A minibinder against Chlamydia trachomatis RecF

The target is the DNA replication and repair protein RecF from Chlamydia trachomatis serovar D.

Target sequence: MRVLSLFLKDFRNYTDLRLELGPEMNSIFGLNAQGKTNLLEALYILSLGRSFRTSRLTDAIRFGASHFFIEAVFSHKEVFHTLSIQVDKKGKKILFDGAPITKLSELVGLFPVILFSIKDIAIIEGSPSERRRFLDLLLAQASDKYTEHISLYHKALDQRNASIKAQNQKAISAWNSPLIAYGSLVAFLRNECTKKLNTIFQTLWDNTLKETLSLRYESSLITEESPTLNDIASNYYEQLRIANTKDLDLGYTMVGPHRDELLLTINDLPVAKFSSEGQKHSLLAVLRFAECVYLQEEFCIHPLLCMDDIHACLDQQRLDQLLQLSNSLGQVVTTSTICPDHRSTTSCIFHVTQAQVSLVAPQSL

Starting binder sequence: MSEEEREEYVYRLFQAVRRAIATSRIIDLVIEAYIILFEAGVDFENAEKIYKELKEVFKNYKGKSPEELYEETKKIFEKYA

Structure prediction before any mutation:
């Protein structure tokens, strides 16, 4: 994928903006609160149908406006596409090549964006649900069929939970089969994704500091290093059977991929407790690069890599290493308060002041 | 299961292989094939065997006609289901 242009109308502090992106590195610089992160937020909303800054998209409407409109023009395999989102108090309207999209599962994957931001700290320090969402969003960008499948799992889970609350054992037992079918595949795919992501991560991680970082998927359904889907399904059947009485007492389903964890360790210790803030930010940045490599190598998907506030999050040595790696990833957008060295590595440099964006130093296509 | 139902599941598997080839996305094949096979009542062990062979069809599709892919898919399904 190559993003050609971004259009914003009444979005955050932008009244009417048209931005044309270069094919490789795009460096956006300016003082804080000038509109840099708002540009990345618009790209992220186009990709996932939600913001990384707010749970309510109406918060992104410019003060005094009734709605916002955001649009990207992009190419995929030499085919040009247009994706737009309009949001008002009544809801959102999504158009892909002029055709309406009514389900989030139809949106995710059309405009793949990987974002590195300060908010990513929730992957390390947040609940297990934040880490599960990380895996699920990565897999959802790889396949709209994963998005449909995880939805089928949650539907079966909700129905089984309703049957438990009704104390209806016949209905509980009837929902076990679809729960096992959908849930076993979710656990299998997450585990395979985590193993591949860990291998890529190890390749990208600079071991100059002799730090050993690892990713591991933890599930009660997975008791072996290389389980088959049948192994996982057999374990799930048995654990649902054993847990049935406790499920009735607690009023919900205790066993399944909705309970699984992604473990992040440094030198075999939990990153959340045993790493510095600098180590956490470095890990997250390398993890976002590993996601891009994973999508490219496994699925031939070339996401836009967005990196917010790079000089505030990373020391110069780590940043230089990552920017050098970015040459192989395709299109990148970075934000910073610091003007980049524009003589050598950047396709385009943009200056942002008071929601106005100007091109400073273009590089050749 | 009737012969008509068997032919419908084979056709759906064949279409899943074709869609995965068109998208170059093996994950689509994994997900669609298992859903189809579970609806057909194929147990997890046999579904896994069918998927492993369909994965090889996906990897080796170059130069194969749609009819050839259909016949390969049919043979794989009938072998385990």
């Amino acid at each position: 994928m190559r993003v050609l242009s971004l259009f914003l109308k009444d979005f955050r502090n932008y009244t009417d903006l048209r931005l044309e992106l270069g094919p490789e590195m795009n460096s956006i610089f300016g003082l804080n609160a000038q509109g840099k992160t708002n540009l990345l937020e618009a790209l992220y909303i186009l990709s996932l149908g939600r913001s990384f800054r707010t749970s309510r998209l109406t918060d992104a409407i410019r003060f005094g406006a009734s709605h916002f409109f955001i649009e990207a023009v992009f190419s995929h395999k030499e085919v040009f596409h247009t994706l737009s989102i309009q949001v008002d108090k009544k809801g959102k309207k999504i158009l892909f090549d002029g055709a309406p999209i009514t389900k989030l599962s139809e949106l995710v994957g059309l405009f793949p964006v990987i974002l590195f931001s300060i908010k990513d700290i929730a992957i390390i320090e947040g609940s297990p649900s934040e880490r599960r969402r990380f895996l699920d969003l990565l897999l959802a960008q790889a396949s709209d069929k994963y998005t449909e499948h995880i939805s089928l799992y949650h539907k079966a889970l909700d129905q089984r939970n309703a049957s438990i609350k009704a104390q209806n054992q016949k209905a509980i037992s009837a929902w076990n089969s679809p729960l096992i079918a959908y849930g076993s595949l979710v656990a299998f795919l997450r585990n395979e994704c985590t193993k591949k992501l860990n291998t890529i991560f190890q390749t990208l991680w600079d071991n100059t500091l002799k730090e050993t970082l690892s990713l591991r998927y933890e599930s009660s359904l997975i008791t072996e290093e290389s389980p088959t889907l049948n192994d996982i399904a057999s374990n799930y059947y048995e654990q649902l059977r054993i847990a049935n009485t406790k499920d009735l007492d607690l009023g919900y389903t205790m066993v399944g991929p909705h309970r699984d964890e992604l473990l992040l360790t440094i030198n075999d210790l939990p990153v959340a407790k045993f790493s510095s803030e600098g180590q956490k930010h470095s890990l997250l940045a390398v993890l976002r690069f590993a996601e891009c490599v994973y999508l490219q190598e496994e699925f031939c998907i070339h996401p836009l890599l967005c990196m917010d506030d790079i000089h505030a999050c990373l020391d110069q040595q780590r940043l230089d290493q990552l920017l050098q790696l970015s040459n192989s990833l395709g299109q990148v957008v970075t934000t910073s308060t610091i003007c980049p060295d524009h003589r050598s590595t950047t396709s385009c440099i943009f200056h942002v002041t008071q929601a106005q964006v100007s091109l400073v130093a273009p590089q050749s296509l | 299961m009737s012969e008509e139902e068997r032919e419908e599941y084979v056709y759906r598997l064949f279409q899943a292989v074709r869609r995965a080839i068109a998208t170059s996305r093996i994950i689509d094949l994994v997900i669609e094939a298992y859903i189809i096979l579970f609806e057909a009542g194929v147990d997890f062990e046999n579904a896994e065997k069918i998927y492993k062979e369909l994965k090889e069809v996906f990897k080796n599709y170059k130069g194969k006609s749609p009819e050839e892919l259909y016949e390969e898919t049919k043979k794989i399904f009938e072998k385990y289901a």

All structures and outcomes described here are predicted by a model, and none has been checked by experiment.

The first round makes the swap E48S in the binder's third helix, and the variant ranks far worse than the start. Glu48 rests against the target's Thr228 and hydrogen-bonds to the backbone of its Asn230. With serine, the model cannot place the binder reliably, perhaps because so short a side chain fails to reach that target loop. Glu48 stays.

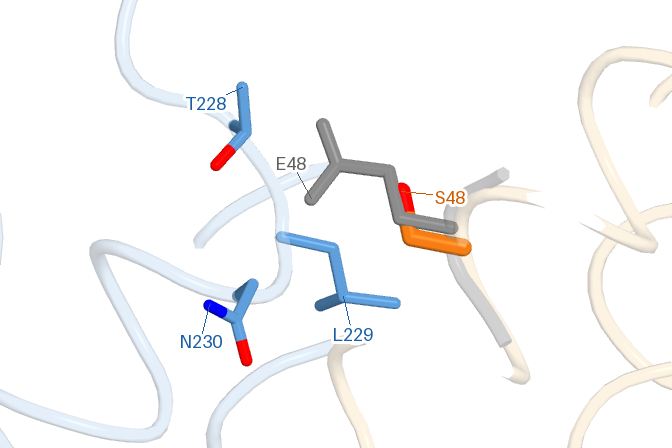
The E48S swap beside target residues Thr228, Leu229 and Asn230, with the old side chain in gray, the new one in orange and the target's residues in blue. These views use one predicted model apiece and draw its polar contacts as dashes; a bond that most other predictions lack is treated as absent in the text.

Next, D28N in the second helix comes out ahead of the start in the prediction. Asp28 hydrogen-bonds to the target's Ser143 and leans on Lys145, but its negative charge lies close to that of the target's Asp144. Asparagine, similar in shape but neutral, keeps those contacts and adds a hydrogen bond to Asp144. Turning a repulsion into an attraction probably explains the gain, and this becomes the best design so far.

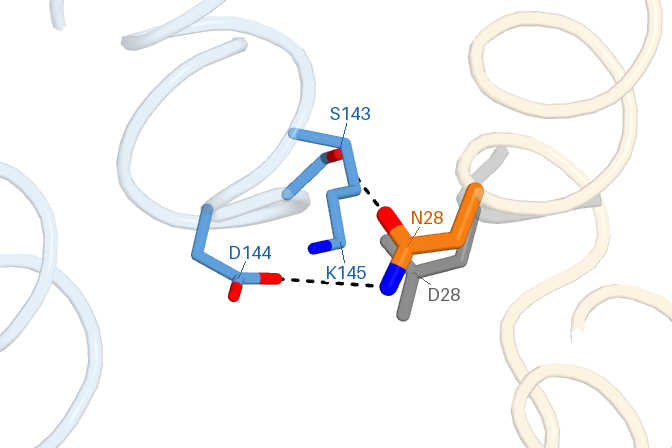
The D28N swap with target residues Ser143, Asp144 and Lys145.

With I31F, also in the second helix, the binder scores far below the best design so far. Ile31 nestles among the target's Lys145, Tyr146, His149, Leu185 and Leu189, whereas the phenylalanine variant yields no trustworthy complex. Both residues are hydrophobic, so the likely difficulty is fitting a large, rigid ring into this space. The swap is dropped.

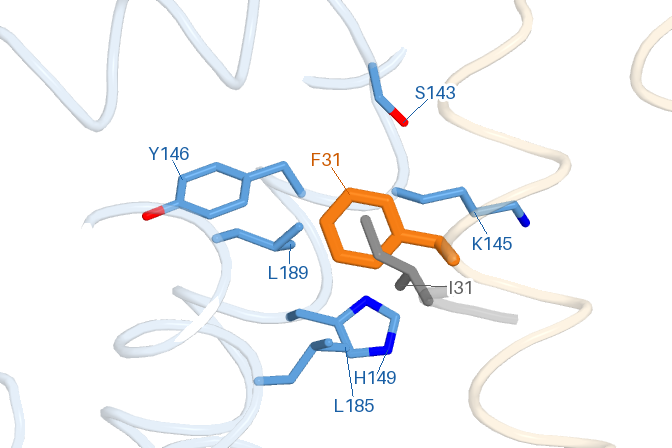
The I31F swap among target residues Lys145, Tyr146, His149, Leu185 and Leu189.

Further along that helix, Y34Q leaves the ranking about where it was. Tyr34 lies against the target's Leu185 and Leu229. Glutamine retains only Leu185, while the binder's Phe38 picks up a contact with the target's Pro178. The ring seems dispensable in this setting, or its loss is offset nearby. Tyr34 is retained.

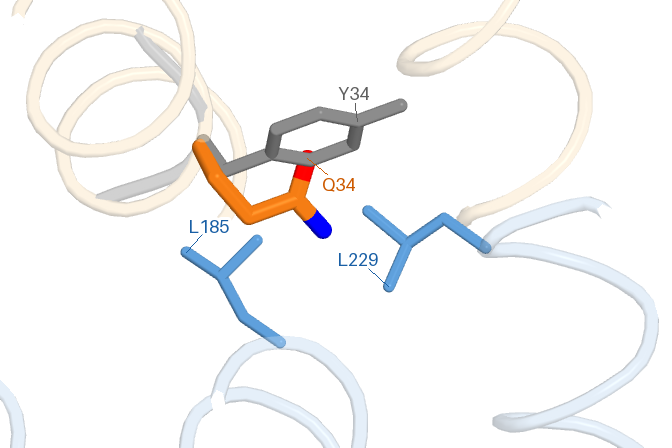
The Y34Q swap with target residues Leu185 and Leu229.

The fifth round tries I31V, which underperforms the best design so far in silico. Valine, one carbon smaller than isoleucine, still meets the target's Lys145 and His149 but loses Tyr146, Leu185 and Leu189. A new contact between the binder's Phe38 and the target's Pro178 apparently does not make up for this. Together with the phenylalanine result, this suggests a hydrophobic pocket that needs filling but has little room to spare. Ile31 remains.

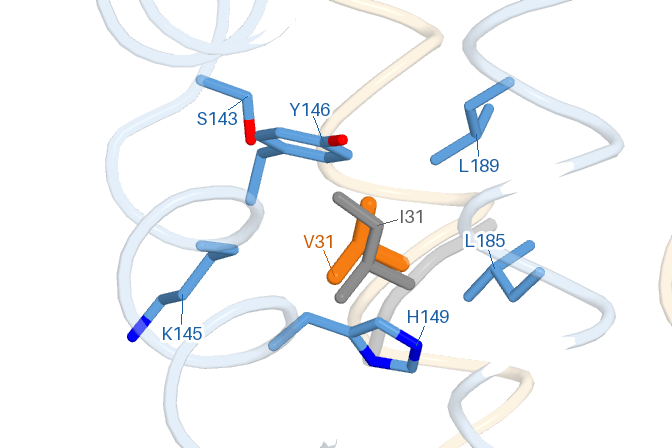
The I31V swap surrounded by target residues Lys145, Tyr146, His149, Leu185 and Leu189.

The swap F38E, in the second helix, makes the design far less likely to bind, by the model. Phe38 covers the target's Ala181, and with glutamate no dependable binding position emerges. An alanine methyl group offers a carboxylate nothing in return for the water it would shed, so trading a nonpolar ring for a charge is plausibly costly here. Phe38 is kept.

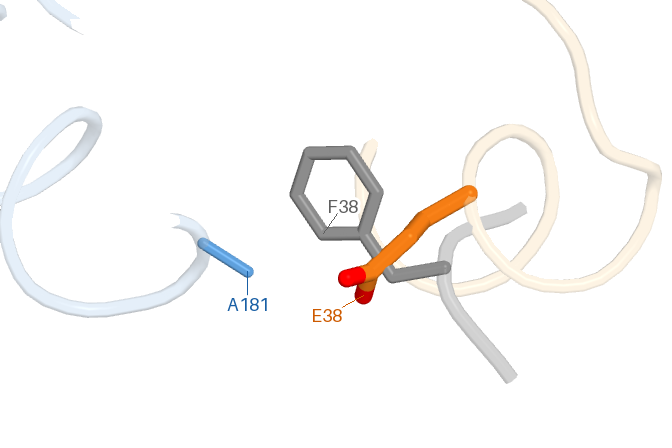
The F38E swap next to target residue Ala181.

In the third helix, E45L scores roughly level with the best design so far. Glutamate and leucine alike only graze the target's Asn230, which suggests that the position is too peripheral for its chemistry to matter much. The swap is not carried forward.

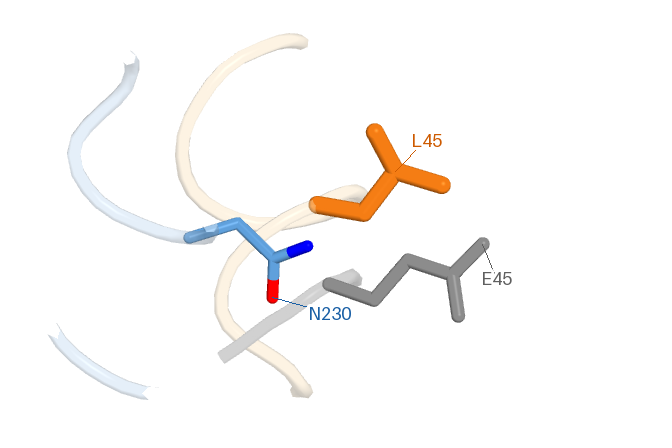
The E45L swap near target residue Asn230.

Back in the second helix, I27M also ranks about the same. Ile27 sits against the target's Ser143, Leu189 and Phe299, and methionine exchanges Leu189 for Leu139. Elsewhere, the binder's Tyr34 gains contact with the target's Ala181, including a hydrogen bond to its backbone, and the binder's Phe38 reaches the target's Pro178. These additions bring no clear advantage, and the best design so far is unchanged.

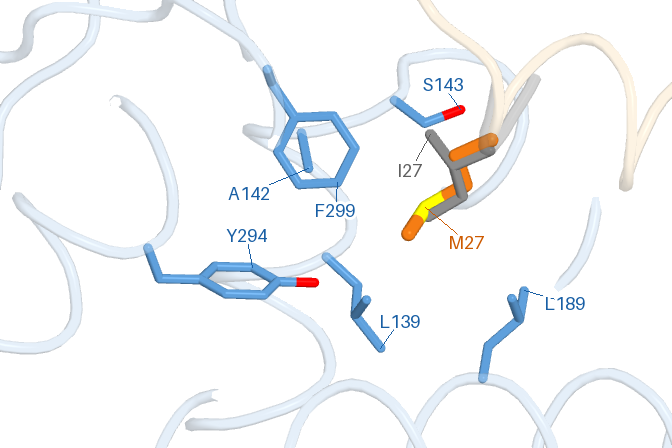
The I27M swap with target residues Leu139, Ser143, Leu189 and Phe299.

The ninth round makes I27L, and the variant ranks far better, becoming the best design so far. Leucine touches the same target residues as isoleucine: Ser143, Leu189 and Phe299. The binder's Asn28 gains a hydrogen bond to the target backbone at Asp144, and its Tyr34 settles against the target's Ala181 and bonds to that backbone too. Its Glu48 loses contact with the target's Thr228. Since the Tyr34 changes also accompany methionine, the contacts do not fully explain so large a gain. Leucine branches farther from the backbone than isoleucine and is less flexible than methionine, so its shape may simply fit better.

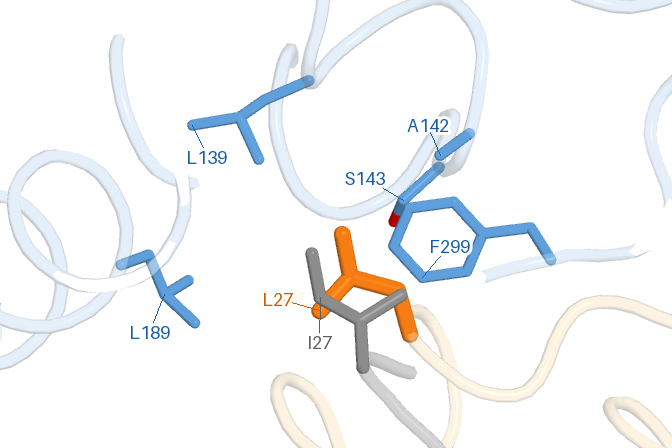
The I27L swap with target residues Ser143, Leu189 and Phe299.

On this new background, N28V comes out far behind in the prediction. Asn28 hydrogen-bonds to the target's Ser143 and Asp144 and to the backbone at Asp144 and Lys145. With valine, the binder's placement becomes uncertain. Its side chain cannot form hydrogen bonds, as both aspartate and asparagine do here, so the site appears to need a polar partner as well as favoring a neutral one. Asn28 stays.

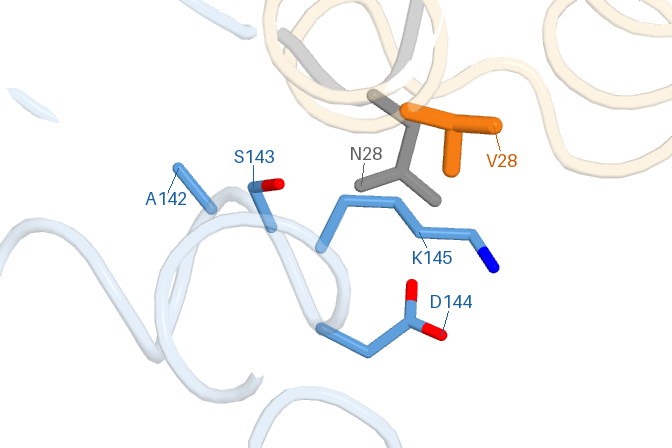
The N28V variant laid onto the earlier design's pose, with target residues Ser143, Asp144 and Lys145.

The swap R25K, in the loop before the second helix, makes no appreciable difference to the ranking. Arginine and lysine each form a salt bridge with the target's Asp144, so either positive side chain seems to serve. The design keeps Arg25.

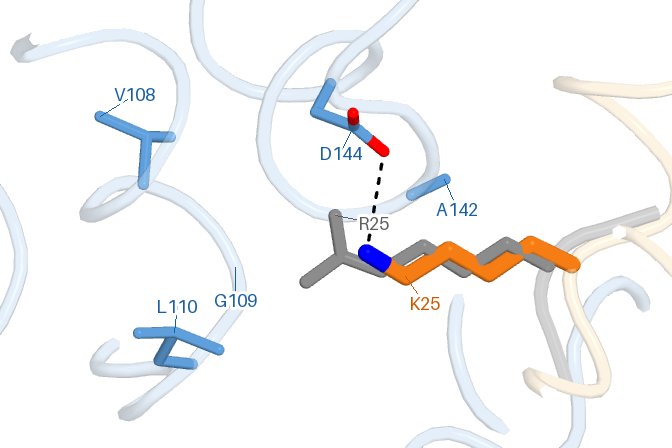
The R25K swap with target residues Val108, Gly109, Leu110, Ala142 and Asp144.

With L27A, the design underperforms in silico by a wide margin. Leu27 contacts the target's Ser143, Leu189 and Phe299, while the alanine variant has no convincing docked arrangement. A lone methyl group probably leaves empty a largely hydrophobic space that isoleucine, methionine and leucine can all occupy. Leu27 is retained.

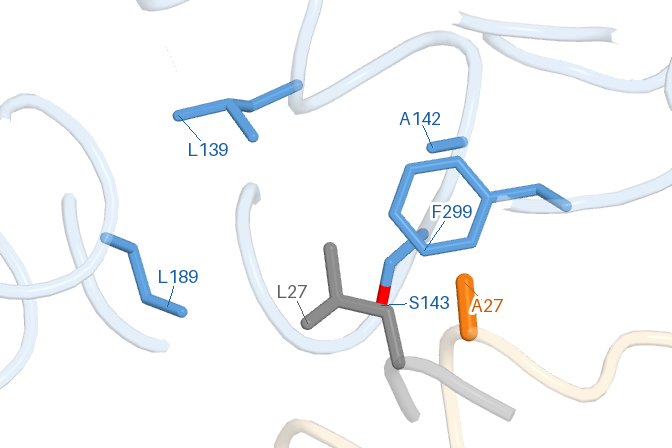
The L27A swap facing target residues Ser143, Leu189 and Phe299.

The thirteenth round makes S24G in the loop before the second helix, and it scores above the best design so far. Serine and glycine both merely brush the target's Lys77, so the contacts do not explain the improvement. Glycine allows backbone angles that other residues disfavor and may let the loop relax. The swap is kept.

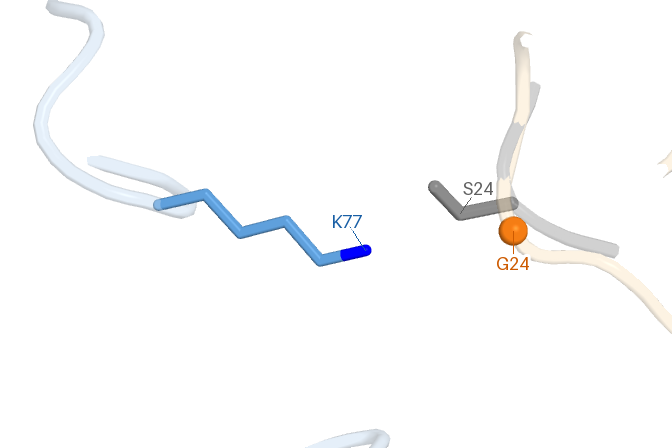
The S24G swap near target residue Lys77.

The best design overall combines S24G, I27L and D28N. It ranks far better than the start, and its interface is predicted with confidence.

Final binder sequence: MSEEEREEYVYRLFQAVRRAIATGRILNLVIEAYIILFEAGVDFENAEKIYKELKEVFKNYKGKSPEELYEETKKIFEKYA

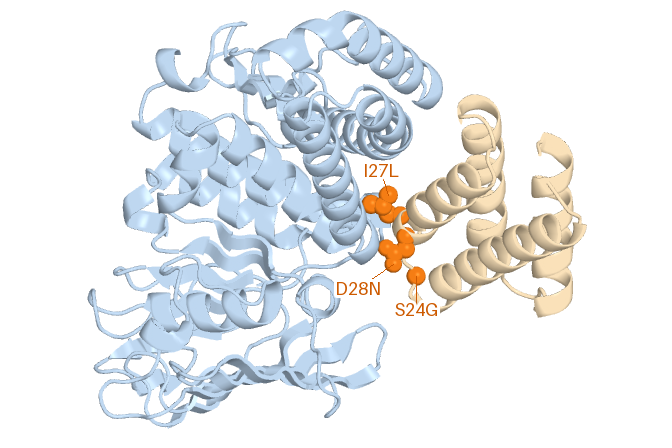
The whole final complex, with the target in pale blue, the binder in pale orange and the side chains that differ from the start as orange spheres.

Against this target, the predictions favor a binder whose second helix presents hydrophobic side chains of closely matched size and shape. Of the residues tried, leucine does best at position 27, against the target's Leu189 and Phe299, and isoleucine at 31, among the target's Tyr146, His149, Leu185 and Leu189. Position 38 favors phenylalanine over a negative charge where it covers the target's Ala181.

Around this core, the predictions favor a neutral, hydrogen-bonding asparagine at 28, facing the target's Ser143 and Asp144, and a glutamate at 48 that reaches the target backbone around Leu229 and Asn230. Glycine is preferred to serine at 24, while lysine at 25, glutamine at 34 and leucine at 45 are tolerated without benefit. The choices to avoid, by the model, are a very small residue at 27, a smaller or much bulkier one at 31, an acidic or nonpolar one at 28, an acid at 38 and a short side chain at 48.